The binder, a 74-residue miniprotein, covered a face of β-strands on an inositol monophosphatase family protein from Nocardioidaceae, along with the neighboring loops and a helix at one edge. Its second and third helices, and the loop between them, lay against this surface.

Target sequence: MPLTTDAVMELMQSVAAEVITPRFRSLSQSQIHEKKPGDLVTVADREAEALLTRALQDAYPEAVILGEEHYAESPSLMGKFRAAGHGFTVDPVDGTKNFVNGSKDHAVMIAEVLDGVTVRGWIWQPEHGQAWVAERGGGVR

Starting binder: ESVKEEMVDEVIKKLKKENPNLTDDQVEKLRKNLTEILEMFESNGFDFENDPSDRKLLKKALTMIGFYEVLYLQ

The predicted pose of the binder on its target:
């Protein structure tokens, strides 16, 4: 079942409310991991990516969902992304350092790509309450 | 338009720093794609010319999308 642009934003907001916002300024040290010097990931990143990926995959069974952590574990996913021709990129916590440091300046970001062309985009800033959606050929929101 | 070019140039510079083996042809394809994405958001009401926070947010979005575009091109 395809998702409307508004339905995807609602999904992003729901996931953020469930697994991102409760951890804002409430992470323990065991929930924060440094993959490389200066490259952080938290339980919020991983859980949000998993939830967003599952929902998008359920709605678009033929699409490839490129989450940051999924790509890192399975680099061949990029080949599947190219071959499928339809996919989504997911950044569940853009600005993880800001998130870990308690700054409100972080966002959930999704892009939909069709045959190498980005056709829809979503940005949700949970702590600012600011949402942006865009469709190729779309008007002012 | 110079704001759009500046934003795209900044993102390109960042992506080239992280991917020094990009060819000139790949950089030009990336520039075209990022410009189209920026224009997509602008047509949907993103005011990056008059709102510095919108400009910062959109640069983050372009960098995220550009990261995957670089991987797609390689």
């Amino acid at each position: 079942m395809p998702l409307t642009t508004d339905a995807v934003m609602e999904l992003m907001q729901s996931v953020a409310a469930e697994v991102i916002t409760p951890r804002f300024r409430s992470l323990s040290q065991s929930q924060i991991h440094e993959k490389k010097p200066g490259d952080l990931v938290t339980v919020a990143d991983r859980e949000a990516e998993a939830l967003l990926t599952r929902a998008l995959q359920d709605a678009y069974p033929e699409a490839v969902i490129l989450g940051e952590e999924h790509y890192a574990e399975s680099p061949s996913l990029m080949g599947k992304f190219r071959a499928a021709g339809h996919g989504f990129t997911v950044d569940p916590v853009d600005g993880t350092k800001n998130f870990v440091n308690g700054s409100k300046d972080h966002a959930v970001m999704i892009a939909e790509v069709l045959d190498g062309v980005t056709v829809r985009g979503w940005i949700w800033q949970p702590e600012h309450g600011q949402a942006w959606v865009a469709e190729r050929g779309g008007g002012v929101r | 338009e110079s704001v759009k070019e500046e934003m795209v140039d900044e993102v390109i510079k960042k992506l080239k720093k992280e991917n020094p083996n990009l060819t000139d042809d790949q950089v030009e394809k990336l520039r075209k794609n990022l410009t189209e994405i920026l224009e997509m958001f602008e047509s949907n009401g993103f005011d990056f010319e008059n709102d510095p926070s919108d400009r910062k947010l959109l640069k983050k979005a372009l960098t995220m999308i550009g990261f995957y575009e670089v991987l797609y091109l390689q």

All structures and changes in binding described here came from computer predictions of the interface, not from measurements. Each variant was made from, and compared with, the best design so far, called the parent.

## Variant 1: M64→E

M64, in the binder's third helix, rested against the target's D91 and M109. With glutamate there, the design ranked better and became the parent. The new carboxylate lay near the target's D91 and D94, where like charges should repel, so the contacts did not explain the gain.

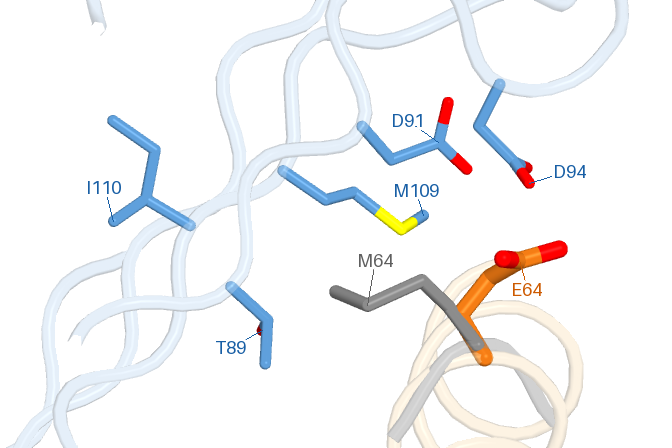
M64→E near the target's D91, D94 and M109, with the old side chain gray, the new one orange and target residues blue. Dashes in these pictures mark polar contacts in a single prediction; a bond that most other predictions lack is treated as absent in the text.

## Variant 2: G45→Y + Y72→R

The binder's loop residue G45 grazed the target's W132. Y72, ending the third helix, lay against the target's F81, R82 and G116, with hydrogen bonds to the latter two. The pair ranked far worse and was dropped. No reliable pose emerged. Tyrosine may have crowded the loop, or arginine may have been repelled by R82, but the two effects could not be separated.

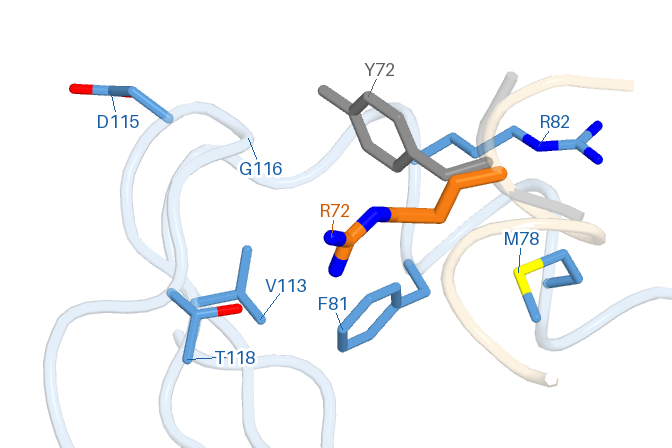
Y72→R beside the target's F81, R82 and G116.

## Variant 3: F46→L

The binder's F46, in the same loop, touched the target's I123 and W132. Leucine ranked worse, so the parent stood. L46 reached only W132, and the binder's N44 lost a hydrogen bond to the target's E135 backbone while gaining contact with V133. The smaller side chain probably left I123 less well covered.

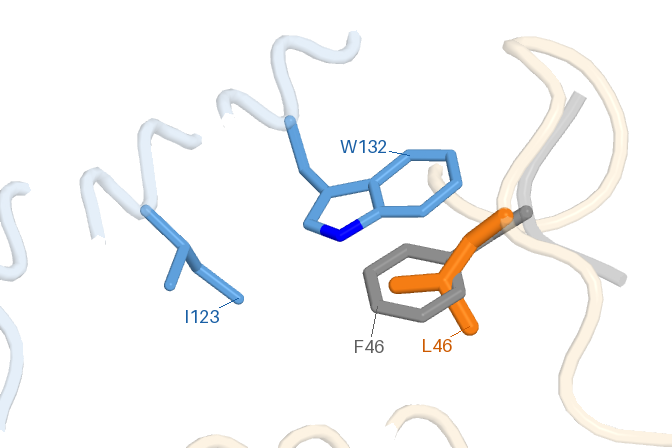
F46→L with the target's I123 and W132.

## Variant 4: E36→K

In the binder's second helix, E36 formed a salt bridge with the target's R136. Reversing its charge ranked far worse and was discarded. The complex could no longer be modelled with confidence, most likely because an attraction had become a repulsion between two positive groups.

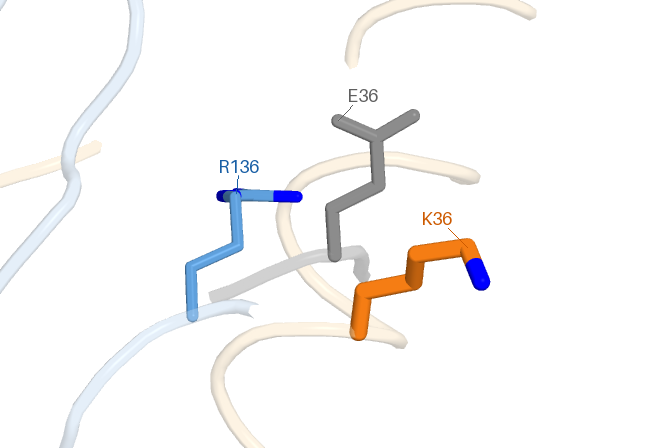
E36→K and the target's R136.

## Variant 5: L57→Y + E69→D

Both positions lay in the binder's third helix, where L57 packed against the target's I123 and Q125, and E69 brushed G116 and T118. This variant ranked far worse and was not kept. Y57 hydrogen-bonded to the target's D105 and Q125 but left I123, D69 made no lasting contact, and the binder's A61 lost the target's M109. Trading nonpolar packing for polar bonds may have been costly, although the shortened acid could also have contributed.

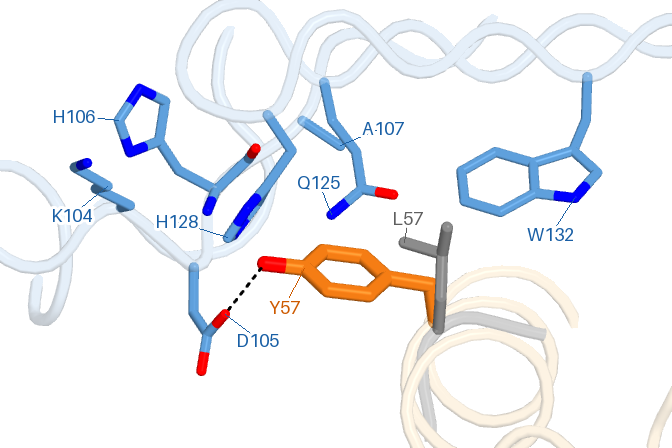
L57→Y among the target's D105, Q125 and W132.

## Variant 6: D54→E + A61→F

Along the same helix, D54 lightly touched the target's Q130 and W132, while A61 sat over M109 and I123. Together the edits ranked better, and both were carried forward. F61 kept alanine's partners, and the binder's E54 and L57 now leaned on W132. A ring plausibly covered the hydrophobic strands more fully than a methyl group, and the longer acid added reach, but neither edit was tested alone.

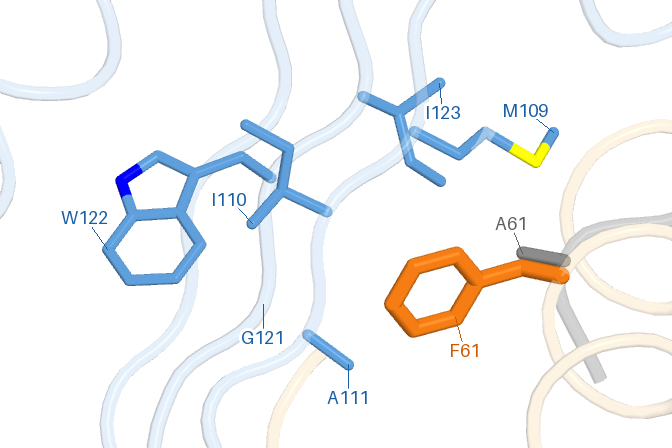
A61→F over the target's M109, A111 and I123.

## Variant 7: Y72→I

The binder's Y72 still contacted the target's F81, R82 and G116. Isoleucine left the ranking about unchanged, and tyrosine stayed. I72 lost G116 but preserved the packing with F81 and a hydrogen bond from its backbone to R82, suggesting that a nonpolar side chain could suffice without a ring.

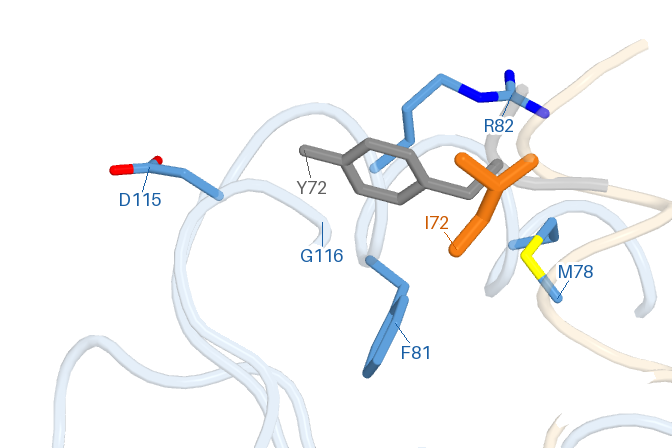
Y72→I near the target's F81, R82 and G116.

## Variant 8: F46→L

In the current parent, the binder's F46 touched only the target's W132. The leucine edit ranked better this time and was adopted. L46 held on to W132 while other contacts shifted. The binder's F41 and N44 engaged the target's V133, I65 moved from A111 to T118, and M40 and N44 lost R120 and A134, respectively. With F61 now over I123, the loop's ring may have become dispensable, which would explain the contrast with variant 3.

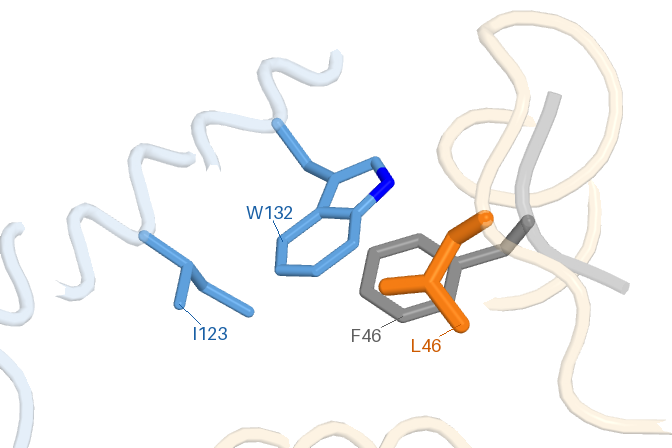
F46→L alongside the target's W132 and I123.

## Variant 9: Y68→L

Y68, late in the binder's third helix, met the target's L66, M78 and T89. Leucine ranked about the same and was not retained. It kept M78 and T89, and the binder's F61 gained the target's A111, perhaps offsetting lost contacts with L66, D91 and Y71 of the target.

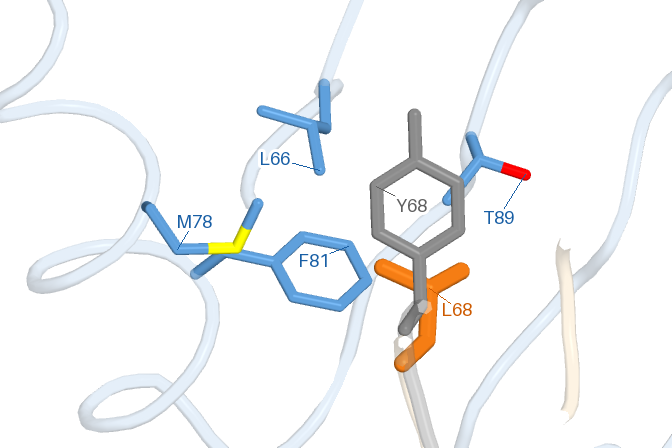
Y68→L among the target's L66, M78 and T89.

## Variant 10: Y72→E

The binder's Y72 now hydrogen-bonded to the backbone of the target's F81 and packed against F81, R82, V113, D115 and G116. Glutamate ranked far worse, leaving the parent in place. Of those partners, only F81 remained. Since isoleucine had been tolerated earlier, the likely problem was a negative charge on a partly hydrophobic patch bordered by D115.

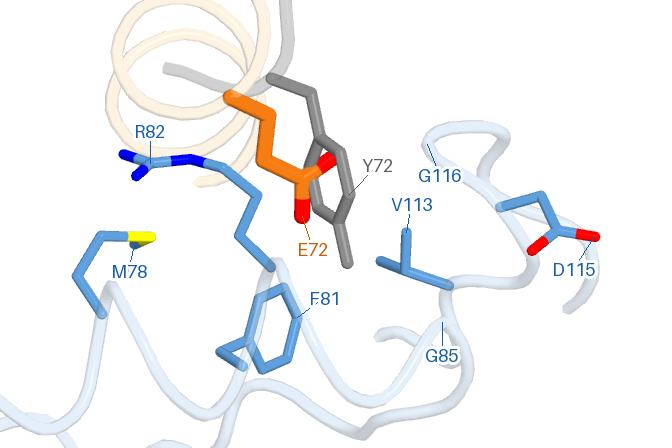
Y72→E with the target's F81, R82, V113 and D115.

## Variant 11: E64→A + L71→I

The binder's E64 lay against the target's D91 and near D94. L71 touched the target's M78, and its backbone hydrogen-bonded to R82. The double edit ranked level with the parent and was set aside. A64 had no stable partner, while I71 kept leucine's contacts and added packing with R82. Unless the edits cancelled each other, the acid at 64 was not essential.

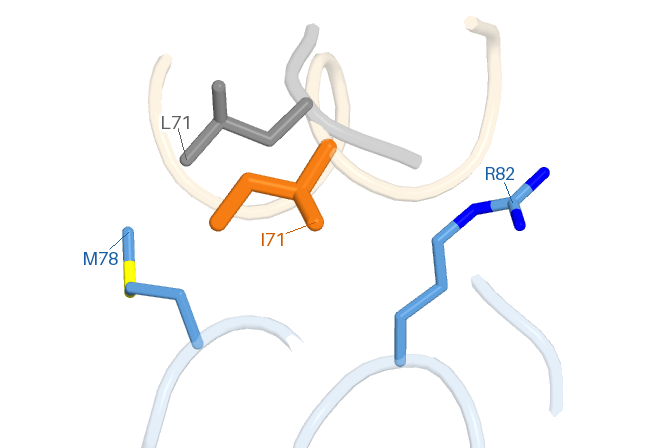
L71→I beside the target's M78 and R82.

## Variant 12: Y68→M

Methionine replaced the binder's Y68, which still touched the target's L66, M78 and T89. The ranking hardly moved, so the parent remained. M68 reached the target's F81 and V113 instead, and the binder's F61 added I110 and A111. One set of nonpolar contacts apparently substituted for another.

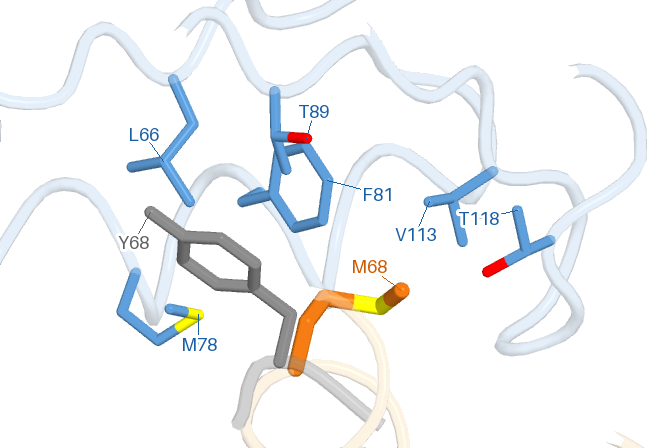
Y68→M near the target's M78, F81, T89 and V113.

## Variant 13: Y68→V

Valine was next to replace the binder's Y68 against the target's L66, M78 and T89. It ranked better and gave a new parent. V68 sat against the target's F81 and T89, and the binder's F61 gained A111. A compact side chain may have let the helix settle more comfortably. However, F61 had also reached A111 with leucine or methionine at 68, so that contact alone could not explain the advantage.

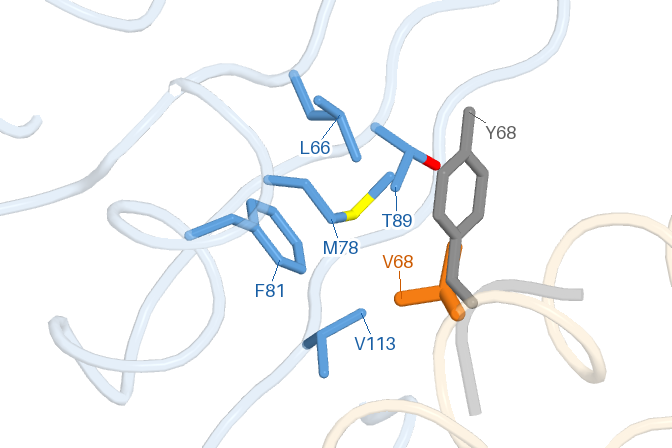
Y68→V with the target's L66, F81 and T89.

## Variant 14: S53→R

S53, early in the binder's third helix, had no consistent partner on the target. Arginine ranked no better or worse and was not adopted. It hydrogen-bonded to the target's Q125 and Q130 and touched H128, but such bonds at the rim may only have replaced bonds to water.

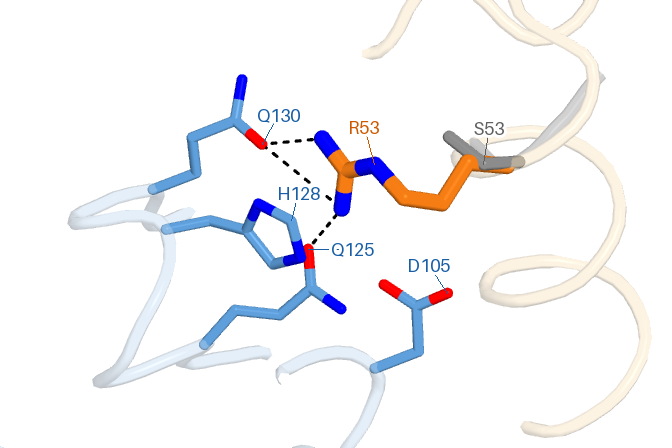
S53→R near the target's Q125, H128 and Q130.

## Variant 15: L71→E

The binder's L71 contacted only the target's M78. With glutamate the design ranked much as before, and leucine was kept. E71 still touched M78, and its backbone hydrogen-bonded to the target's R82. This position was probably exposed enough to accommodate a charge.

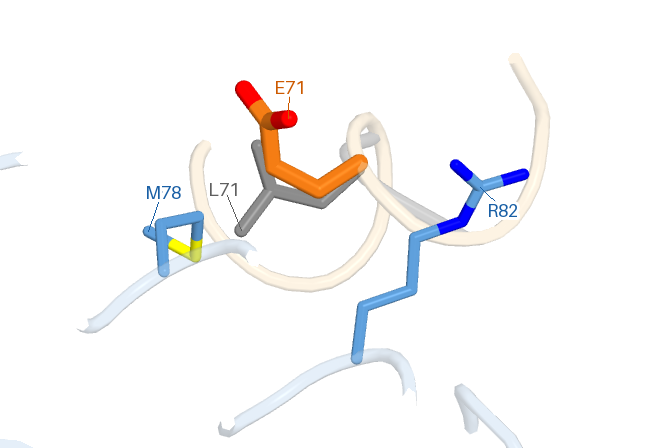
L71→E next to the target's M78 and R82.

## Variant 16: E54→Q

The binder's E54 leaned on the target's W132. Removing its charge made little difference to the ranking, and the parent was retained. Q54 packed in the same way, and the backbone of the binder's G45 gained a hydrogen bond to W132. Reach seemed to matter more here than charge.

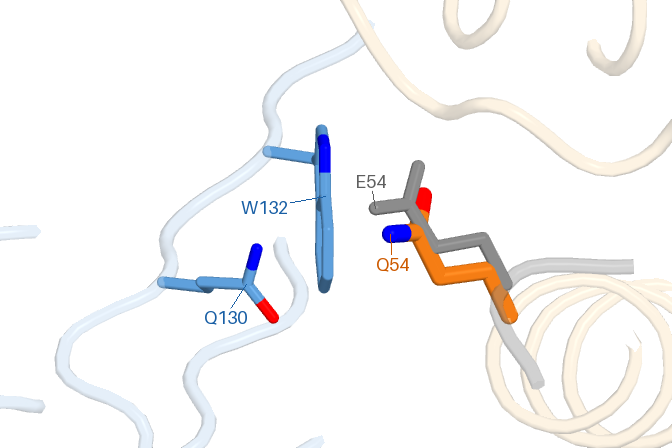
E54→Q by the target's Q130 and W132.

## Variant 17: L46→I + F61→M

The binder's L46 touched the target's W132, and F61 covered M109, A111, G121 and I123. The combination ranked worse and was rejected. Both replacements kept the same partners, although the binder's Y72 lost the target's D115. Methionine may have filled the patch less snugly, or β-branching may have strained the loop, but the contacts did not distinguish these possibilities.

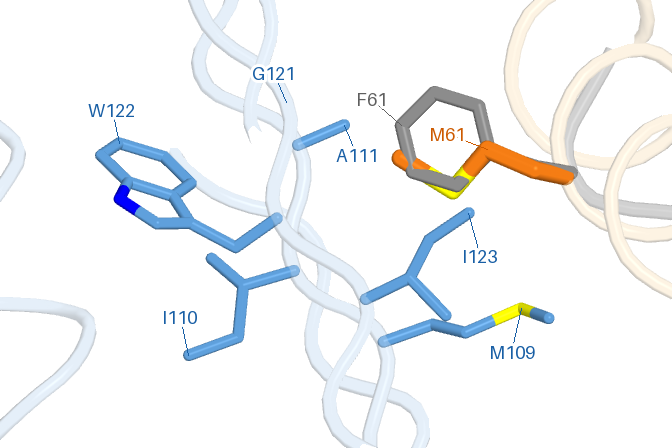
F61→M over the target's M109, A111, G121 and I123.

## The resulting design

Variant 13 was the best overall, carrying F46→L + D54→E + A61→F + M64→E + Y68→V. It ranked far better than the starting binder, and its interface was predicted with confidence.

Final binder: ESVKEEMVDEVIKKLKKENPNLTDDQVEKLRKNLTEILEMFESNGLDFENDPSERKLLKKFLTEIGFVEVLYLQ

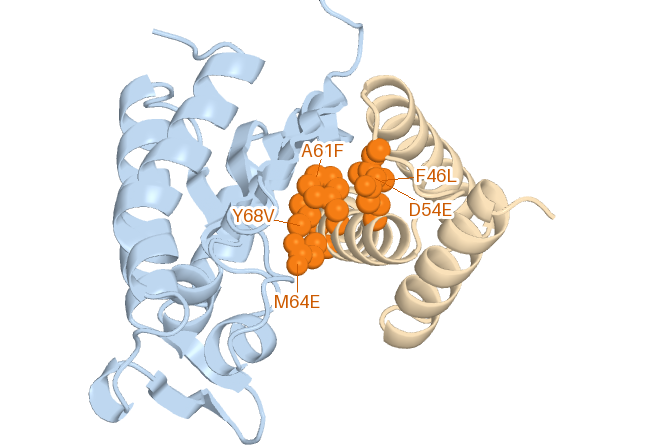
The final complex, with the target pale blue, the binder pale orange and side chains that differ from the start as orange spheres.

## What this target wants

The predictions favored a hydrophobic center, with the binder's F41, L57 and F61 covering the target's strands around M109, A111, G121, I123 and W132. The binder's I37, M40 and I65 extended the packing, though these and F41 were never varied. Once F61 and E54 were present, leucine was preferred to phenylalanine at 46, and either glutamate or glutamine suited 54.

Toward the target's F81, the predictions favored valine at binder position 68 and tyrosine or isoleucine at 72. At the target's R136, they favored an acid at binder position 36. Positions 53 and 71 were permissive, and glutamate outranked methionine at 64 without appearing essential.

The clearest edits to avoid, by these predictions, were lysine at 36 and glutamate at 72. G45→Y + Y72→R, L57→Y + E69→D and L46→I + F61→M were disfavored as pairs, with the responsible edit in each unresolved.